The target is the DUF1476 domain-containing protein from Pseudomonadota, and the site is a mostly helical surface of mixed character. Greasy residues (Phe24, Leu25, Cys28, Ile57, Val61, Met104) lie among charged ones: Arg18 and Arg32 on one side of the ledger, Glu21, Glu54, Glu62 and Glu103 on the other. A binder has to bury the first group without leaving the second unanswered.

Target sequence: MGRLFEDRERAEELLFARSEEARFLAHCNALRKLAAYAGERRGLDMQATETYAETLISLSVEGHRDAELLEQVRADIAARNDTIDASEMTAVFGRCLASAAEEMRATR

The binder is a 77-residue minibinder that meets this surface with two helices.

Starting binder sequence: MTEEELKELEEKVEENYIKTLGYEDLAKEMEQAAKKAGDKKLEKLYKDLANSFSKIADRKGNQGEEIERQIEEVQAQ

Co-folded model of the target and the binder:
């Protein structure tokens, strides 16, 4: 129970924190990809798309669940007379998550 | 403007200020993570996120300042 054991426990906590950061980074990047998809369908320019991504990221960080974010994105697309149903929206987000996760694995 | 409406706006100003500080801290954390990344692609992802949080913080601050101007204009009448 000495210093060596405490150093080992601290190292394990640090590695866990790194895993949490990687998941957080990947999730935020998935939201950027979702915003890019929605921006294209809404006819947003690059700057407006980046602002939209920032909005989605802030909602997520402030505690909104992914399902709530997807409903907001569907509503925003529908406001431009373009329609995507809930199952398609979920599939798009699933691809965003997969793409972001792949990018994280490539960076190792 | 009613007393309840004024209180609600003042709470929104305080909320935006707290969020501004929180996003500034997140941006600093991502910059620190970028310095420790050891890989240029990962470094860029962290720096891009740091920039995003900085921009969110600026937006929250600007929103709070706009609400303060709203309050001042009503109270000046």
């Amino acid at each position: 129970m000495g210093r060596l054991f405490e150093d080992r426990e601290r190292a394990e906590e640090l590695l866990f924190a790194r895993s949490e950061e990687a998941r957080f980074l990947a999730h935020c990047n998935a939201l950027r990809k979702l915003a890019a998809y929605a921006g294209e369908r809404r006819g947003l320019d690059m700057q407006a798309t980046e602002t939209y991504a920032e909005t989605l990221i802030s909602l997520s960080v402030e505690g909104h669940r992914d399902a709530e974010l997807l409903e907001q994105v569907r509503a925003d697309i529908a406001a431009r007379n373009d329609t995507i149903d809930a199952s398609e929206m979920t599939a798009v987000f699933g691809r965003c998550l997969a793409s972001a996760a792949e990018e994280m694995r490539a960076t190792r | 403007m009613t007393e309840e409406e004024l209180k609600e706006l003042e709470e929104k100003v305080e909320e935006n200020y707290i969020k501004t500080l929180g996003y500034e801290d997140l941006a600093k954390e991502m910059e620190q993570a970028a310095k420790k990344a050891g890989d240029k692609k990962l470094e860029k992802l962290y720096k891009d996120l740091a920039n995003s949080f900085s921009k969110i913080a600026d937006r929250k601050g600007n929103q709070g300042e706009e609400i303060e101007r709203q309050i001042e204009e009503v109270q000046a009448q």

In the starting model, the binder's Phe53 and Leu49, both on helix 2, cover much of the greasy patch, and Tyr23 on helix 1 reaches the target's Ser58, Val61 and Glu62. Around them, the binder's Lys19 and Lys60 pair with the target's Glu62, and Arg59 pairs with Glu54. All structures and binding effects described here are computed by a model, not measured. Each round changes the reference, meaning the best design so far, which at first is the starting binder.

## Round 1: Phe53→Ala and Lys60→Arg

Both mutations are on helix 2 of the binder. Phe53 sits against the target's Phe24, Ile57 and Val61, while Lys60 forms a salt bridge with the target's Glu62.

Entry for Phe53→Ala with Lys60→Arg; relative to the reference, predicted binding deteriorates, and by a large margin. The reference stands. The model no longer places this variant reliably, so its new contacts cannot be read. Arg60 keeps the positive charge, whereas Ala53 gives up a large aromatic surface; that loss is the likelier cause, though the pair does not prove it.

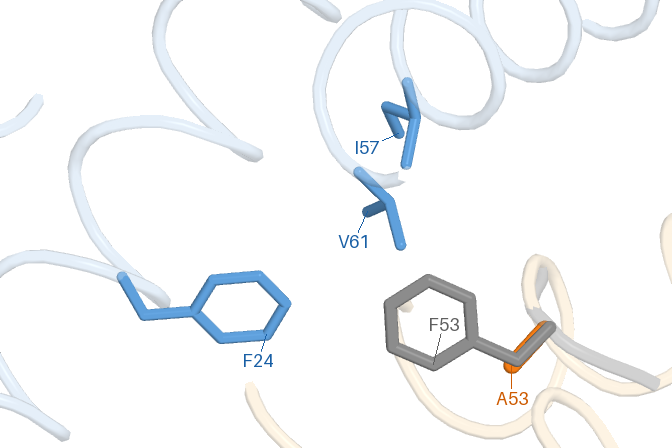
Phe53→Ala on the binder, with the target's Phe24, Ile57 and Val61; the old side chain is gray, the new one orange and the target's residues blue. In every panel, a dashed line is a polar contact in that particular model; some don't hold up in repeat predictions, and the text doesn't count them.

## Round 2: Tyr23→Phe and Leu45→Tyr

Tyr23, on helix 1, touches the target's Ser58, Val61 and Glu62, with hydrogen bonds to the Ser58 backbone and to Glu62. Leu45, on helix 2, rests against the target's Leu25.

Tyr23→Phe plus Leu45→Tyr on the binder: predicted binding is down vs. the reference, which is kept. Phe23 holds the same three neighbors but has no hydroxyl, so both hydrogen bonds go. Tyr45 keeps Leu25 and adds Met104 and a hydrogen bond to Glu103, while the binder's Phe53 loses Val61. The missing hydroxyl at 23 may account for the drop, but the mutations are not separated.

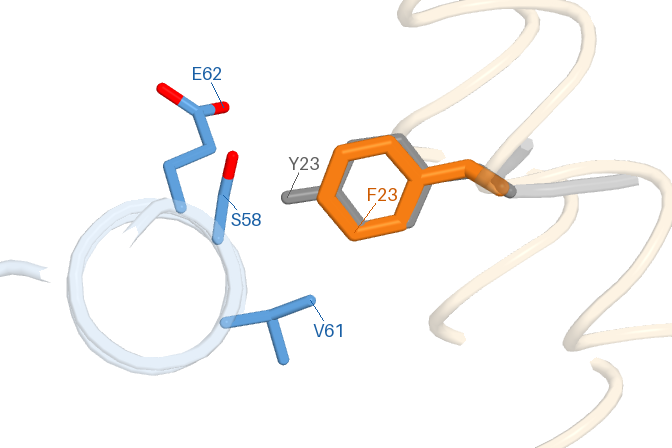
Tyr23→Phe on the binder, with the target's Ser58, Val61 and Glu62.

## Round 3: Tyr17→Phe and Leu45→Gln

Tyr17, on helix 1, has no steady contact with the target. Leu45 again starts out against the target's Leu25.

Scoring Tyr17→Phe with Leu45→Gln suggests better binding to the target, and this double mutant becomes the reference. Phe17 still touches nothing on the target. Gln45 keeps Leu25 and gains a hydrogen bond to Asn29, a polar contact that leucine cannot make and that may help. The binder's Lys36 also ends up near the target's Arg18, a like-charge approach that would not explain a gain.

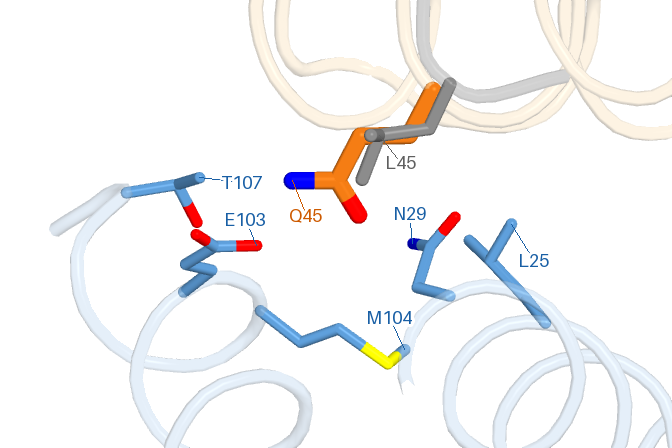
Leu45→Gln on the binder, with the target's Leu25, Asn29, Glu103, Met104 and Thr107.

## Round 4: Leu49→Phe and Lys60→Ser

Leu49, on helix 2, fills space against the target's Phe24, Leu25 and Cys28. Lys60 still pairs with Glu62.

If the binder is given Leu49→Phe and Lys60→Ser, it will likely bind the target much worse, so the reference is unchanged. The binder shifts on the surface. Phe49 leaves Phe24 and now lies against Leu25, Cys28, Asn29 and Arg32; Ser60 has no steady contact; and the binder's Met30 and Gln45 lose their hold on Phe24 and Leu25. The bulkier ring may not fit where leucine did, though the lost charge at 60 could also contribute.

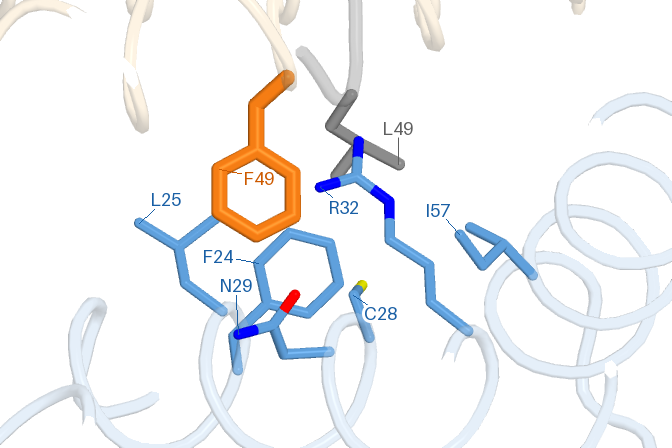
Leu49→Phe on the binder, with the target's Phe24, Leu25, Cys28, Asn29, Arg32 and Ile57.

## Round 5: Lys41→Gln and Gln45→Tyr

Both positions are on helix 2. Lys41 lies against the target's Thr107; Gln45 touches Leu25 and hydrogen-bonds to Asn29.

The predicted effect of Lys41→Gln with Gln45→Tyr on binding is strongly detrimental, and the reference stays. Gln41 keeps Thr107. Tyr45 gives up both of its former partners for Met104 and Thr107, and the binder's Met30 loses Phe24, although Tyr46 gains a hydrogen bond to Glu21. Tyrosine's size is a plausible problem at 45, where it also appears in the weaker pair of Round 2.

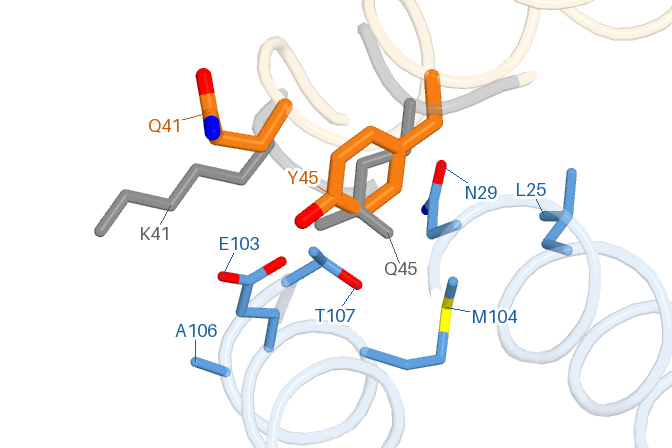
Gln45→Tyr and Lys41→Gln on the binder, with the target's Leu25, Asn29, Glu103, Met104, Ala106 and Thr107.

## Round 6: Arg59→Ser and Lys60→Phe

These neighbors on helix 2 each hold a salt bridge, Arg59 with the target's Glu54 and Lys60 with its Glu62.

Here is what Arg59→Ser and Lys60→Phe do to this binder: they lower its predicted affinity, and the reference is retained. Ser59 finds no steady partner and Phe60 only grazes Glu62, while the binder's Leu42 picks up Thr107. Two positive charges facing acidic residues disappear together, which probably costs more than the little that Phe60 gains in this setting.

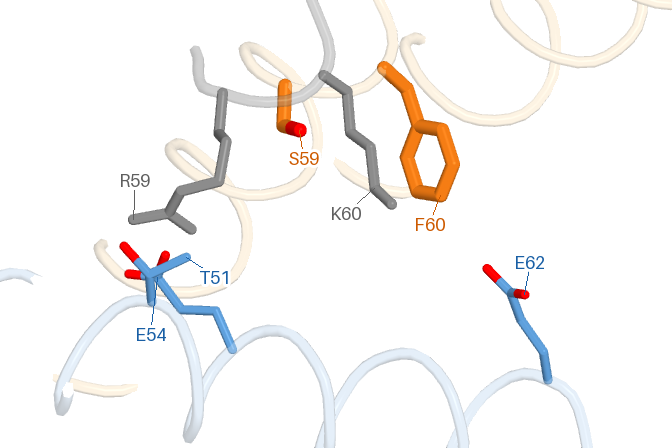
Arg59→Ser and Lys60→Phe on the binder, with the target's Thr51, Glu54 and Glu62.

## Round 7: Asp39→Thr and Ile56→Tyr

Asp39, in the binder's loop, touches the target's Thr107. Ile56, on helix 2, sits against Glu54 and Ser58.

Entry for Asp39→Thr with Ile56→Tyr; relative to the reference, predicted binding deteriorates sharply, and the reference holds. Thr39 has only a faint contact with Thr107, and Tyr56 keeps Glu54 but loses Ser58. Elsewhere, the binder's Tyr23 leaves Ser58 and Gln45 loses its hydrogen bond to Asn29. New salt bridges from Lys36 to Glu21 and from Lys55 to Glu54 do not make up for this. The larger, more polar Tyr56 may fit poorly, but Thr39 shares the blame.

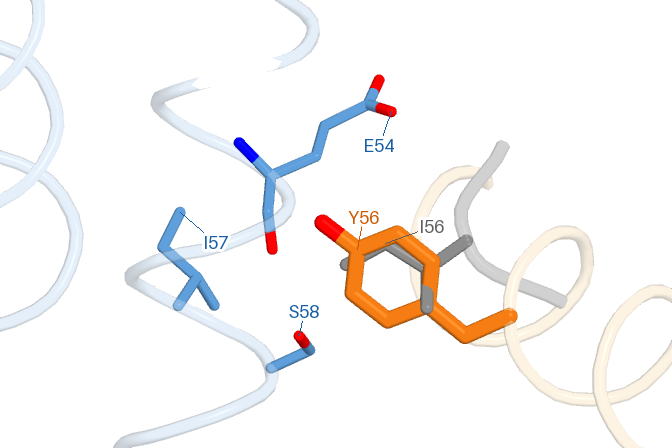
Ile56→Tyr on the binder, with the target's Glu54, Ile57 and Ser58.

## Round 8: Lys41→Glu and Leu49→Lys

Lys41 rests on the target's Thr107, and Leu49 is buried against Phe24, Leu25 and Cys28.

Lys41→Glu plus Leu49→Lys on the binder: predicted binding is far down vs. the reference, which stays in place. The variant has no dependable placement, so no new contacts can be assigned. Putting a charged lysine among greasy target residues is the probable fault, with the charge reversal at 41 as a possible second one.

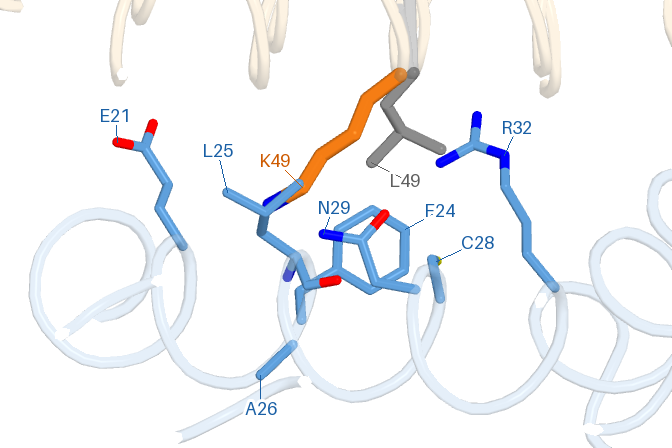
Leu49→Lys on the binder, with the variant laid onto the earlier design's pose, and the target's Glu21, Phe24, Leu25, Ala26, Cys28, Asn29 and Arg32.

## Round 9: Lys60→Phe and Gly64→Leu

Lys60 forms its salt bridge with the target's Glu62; Gly64, further along helix 2, has no steady contact.

Scoring Lys60→Phe with Gly64→Leu suggests better binding to the target, and this pair is carried forward as the new reference. The pose moves. Phe60 now covers Val61 and Glu62, the binder's Asn16 reaches the same two residues, and Tyr23 meets Glu21 while losing its hydrogen bond to the Ser58 backbone. Lys19 gives up Glu62. Greasy contact with Val61 may repay the lost charge pairs. Leu64 touches nothing, yet its share is unknown, since Phe60 fares worse beside Ser59 in Round 6.

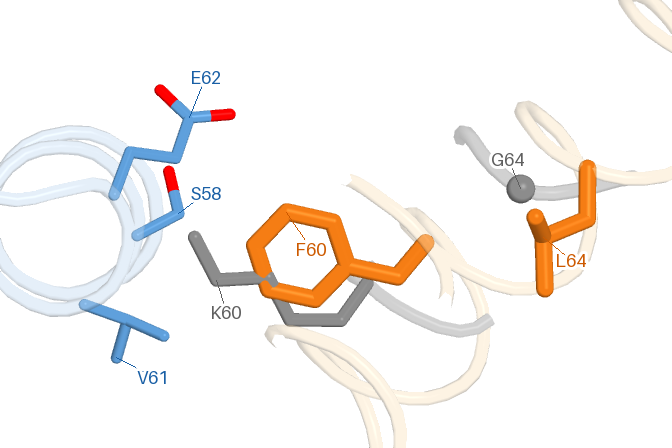
Lys60→Phe and Gly64→Leu on the binder, with the old binder laid onto the new pose, and the target's Ser58, Val61 and Glu62.

## Round 10: Lys19→Arg and Leu26→His

Both are on helix 1. Lys19 hydrogen-bonds to the backbone of the target's Val61, and Leu26 lies among Arg18, Glu21, Ala22 and Leu25.

If the binder is given Lys19→Arg and Leu26→His, it will likely bind the target about the same, so the reference is not replaced. Arg19 repeats the lysine's hydrogen bond. His26 keeps all four neighbors and adds a hydrogen bond to Glu21. With the old contacts intact, little change is reasonable.

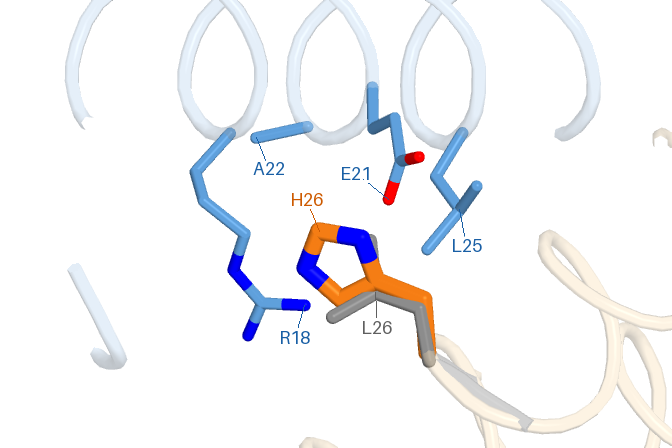
Leu26→His on the binder, with the target's Arg18, Glu21, Ala22 and Leu25.

## Round 11: Gln45→Val and Gln63→Arg

Gln45 hydrogen-bonds to the target's Asn29. Gln63, near the end of the contacting stretch of helix 2, has no steady contact.

The predicted effect of Gln45→Val with Gln63→Arg on binding is favorable, and the double mutant becomes the reference. Val45 trades Asn29 for Glu103 and Met104, and Arg63 forms a salt bridge with Glu62. The binder's Leu26 loses Ala22, and Lys55 loses its salt bridge with Glu54. A small greasy side chain near Met104 and a positive one near Glu62 both make chemical sense, but this round cannot divide the credit.

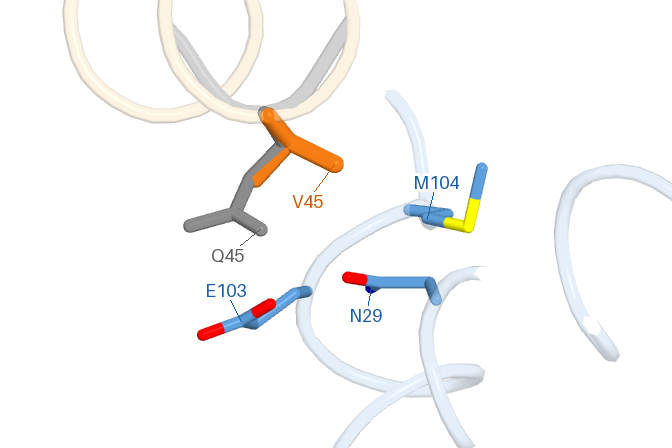
Gln45→Val on the binder, with the target's Asn29, Glu103 and Met104.

## Round 12: Leu26→Ile and Phe60→Tyr

Leu26 touches the target's Arg18, Glu21 and Leu25; Phe60 covers Val61 and Glu62.

Here is what Leu26→Ile and Phe60→Tyr do to this binder: they leave its predicted affinity about the same, and the reference remains. Ile26 keeps only Glu21. Tyr60 loses Val61 but adds a hydrogen bond to Glu62, Lys19 gains Val61, and Arg63 drops its salt bridge. The gains and losses may roughly cancel.

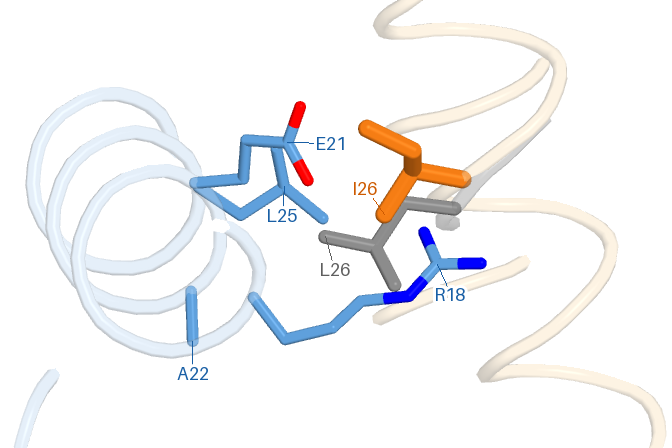
Leu26→Ile on the binder, with the target's Arg18, Glu21, Ala22 and Leu25.

## Round 13: Asn16→Ser and Lys19→Arg

Asn16, on helix 1, touches the target's Val61 and Glu62, and Lys19 hydrogen-bonds to the Val61 backbone.

Entry for Asn16→Ser with Lys19→Arg; relative to the reference, predicted binding persists about unchanged, and the reference is kept. The shorter Ser16 has only weak contact with either residue, while Arg19 preserves the hydrogen bond. Asn16 therefore seems to contribute little.

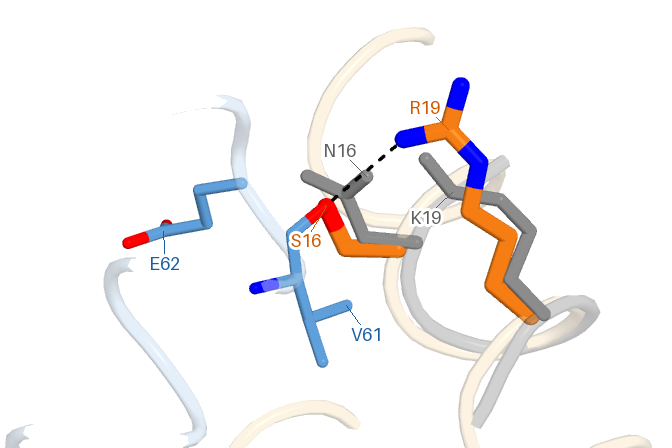
Asn16→Ser and Lys19→Arg on the binder, with the target's Val61 and Glu62.

## Round 14: Leu26→Val and Arg63→Gln

Leu26 meets the target's Arg18, Glu21 and Leu25; Arg63 holds the salt bridge to Glu62.

Leu26→Val plus Arg63→Gln on the binder: predicted binding is about flat vs. the reference, which stays. Val26 keeps Glu21 and Leu25, and Gln63 has no steady contact. The salt bridge at 63 may be worth little, as it also vanishes in Round 12 without a clear penalty.

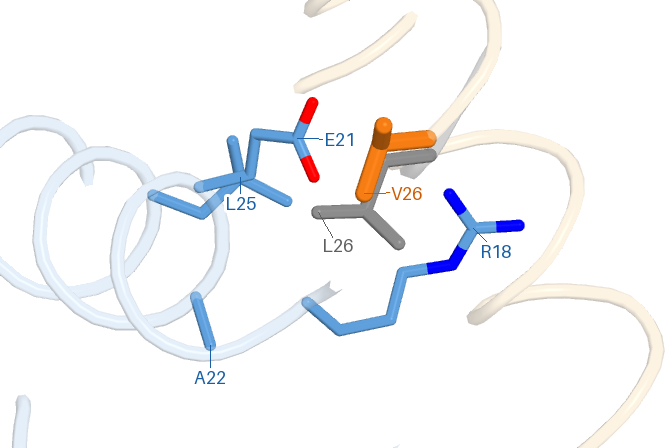
Leu26→Val on the binder, with the target's Arg18, Glu21, Ala22 and Leu25.

## Round 15: Lys19→Met and Tyr46→Met

Lys19 supplies the hydrogen bond to the target's Val61 backbone. Tyr46, on helix 2, lies against Leu25 and Met104.

Scoring Lys19→Met with Tyr46→Met suggests roughly unchanged binding to the target, and the reference is not displaced. Met19 hardly meets Val61, Met46 keeps Met104 but not Leu25, and the binder's Lys41 gains Glu103. The interface appears to tolerate these modest losses at its edge.

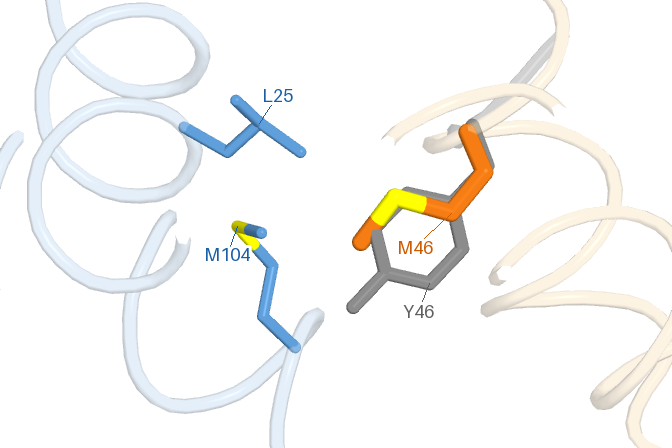
Tyr46→Met on the binder, with the target's Leu25 and Met104.

## Round 16: Leu42→Ile and Lys55→Phe

Both are on helix 2: Leu42 touches the target's Met104, and Lys55 lies along Glu54.

If the binder is given Leu42→Ile and Lys55→Phe, it will likely bind the target about as before, and the reference carries on. Ile42 swaps Met104 for Ala106, Phe55 stays against Glu54, and the binder's Asp25 gains a salt bridge with Arg18. One greasy contact replaces another at 42, which fits the small effect.

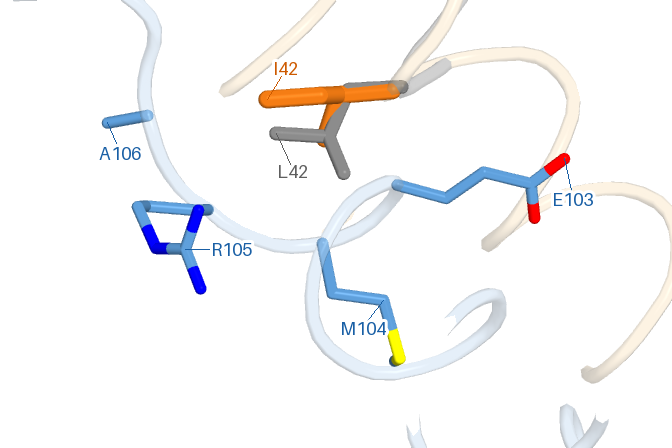
Leu42→Ile on the binder, with the target's Glu103, Met104, Arg105 and Ala106.

## Round 17: Tyr46→Glu and Asp48→Lys

Tyr46 rests on the target's Leu25 and Met104, and Asp48, also on helix 2, forms a salt bridge with Arg32.

The predicted effect of Tyr46→Glu with Asp48→Lys on binding is about neutral, and the reference stays. Glu46 has only slight contact with Leu25 and Met104, while Lys48 lies against Arg32 with the same charge. Both changes look unfavorable on paper, and the contacts do not explain why the prediction holds steady.

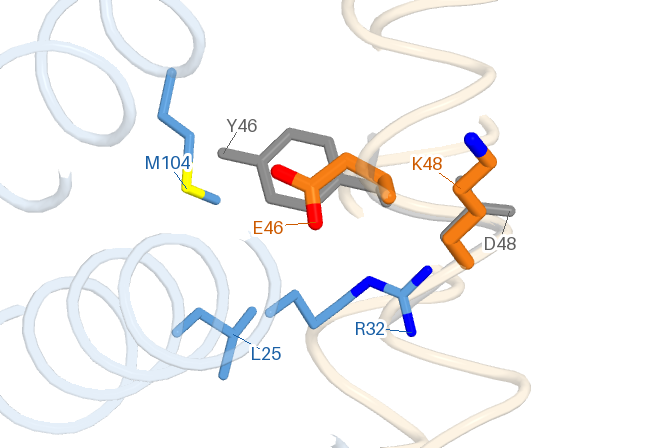
Tyr46→Glu and Asp48→Lys on the binder, with the target's Leu25, Arg32 and Met104.

## Round 18: Asp39→Tyr and Tyr46→Val

Asp39, in the loop, has no steady contact in the reference. Tyr46 touches the target's Leu25 and Met104.

Here is what Asp39→Tyr and Tyr46→Val do to this binder: they keep its predicted affinity about the same, so the reference stands. Tyr39 reaches Arg8, Ala11, Ala106 and Thr107. Val46 retains only Met104, Val45 exchanges Met104 for Asn29, and Lys41 gains Glu103. The added loop contacts bring no clear predicted benefit.

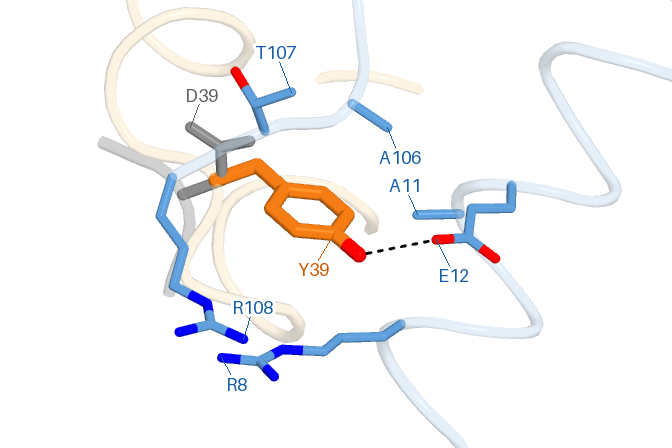
Asp39→Tyr on the binder, with the old binder laid onto the new pose, and the target's Arg8, Ala11, Glu12, Ala106, Thr107 and Arg108.

## Final design and what the site favors

The best design overall is the Round 11 binder, which carries Tyr17→Phe, Leu45→Val, Lys60→Phe, Gln63→Arg and Gly64→Leu. Its predicted binding is far better than that of the starting binder.

Final binder sequence: MTEEELKELEEKVEENFIKTLGYEDLAKEMEQAAKKAGDKKLEKVYKDLANSFSKIADRFGNRLEEIERQIEEVQAQ

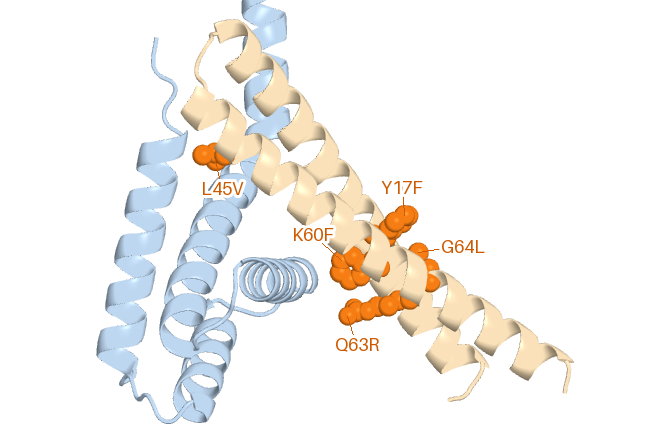
The whole final complex, with the target in pale blue, the binder in pale orange and the side chains that differ from the start as orange spheres.

The predictions favor a greasy core on helix 2 of the binder. Position 53 calls for a large aromatic side chain against the target's Phe24, Leu25, Cys28 and Ile57, and position 49 for leucine; phenylalanine and lysine there both appear in much weaker pairs. Isoleucine at 56 is best left alone, on the evidence of a single paired test.

Position 45 favors a small greasy side chain beside Glu103 and Met104. Glutamine is serviceable, but tyrosine is in a losing pair both times. At 60, an aromatic residue over Val61 and Glu62 suits the later pose, yet its value depends on its surroundings. Tyrosine at 23 is worth keeping, with the caution that its removal is tested only alongside another change.

Positions 16, 19, 26, 42, 46, 48, 55 and 63 look forgiving in the final design, at least in the pairs tried, so they offer room for other needs. What to avoid is shrinking the aromatic at 53, placing charge or extra bulk at 49, putting tyrosine at 45, and removing the positive charges at 59 and 60 together without a solid greasy contact in return.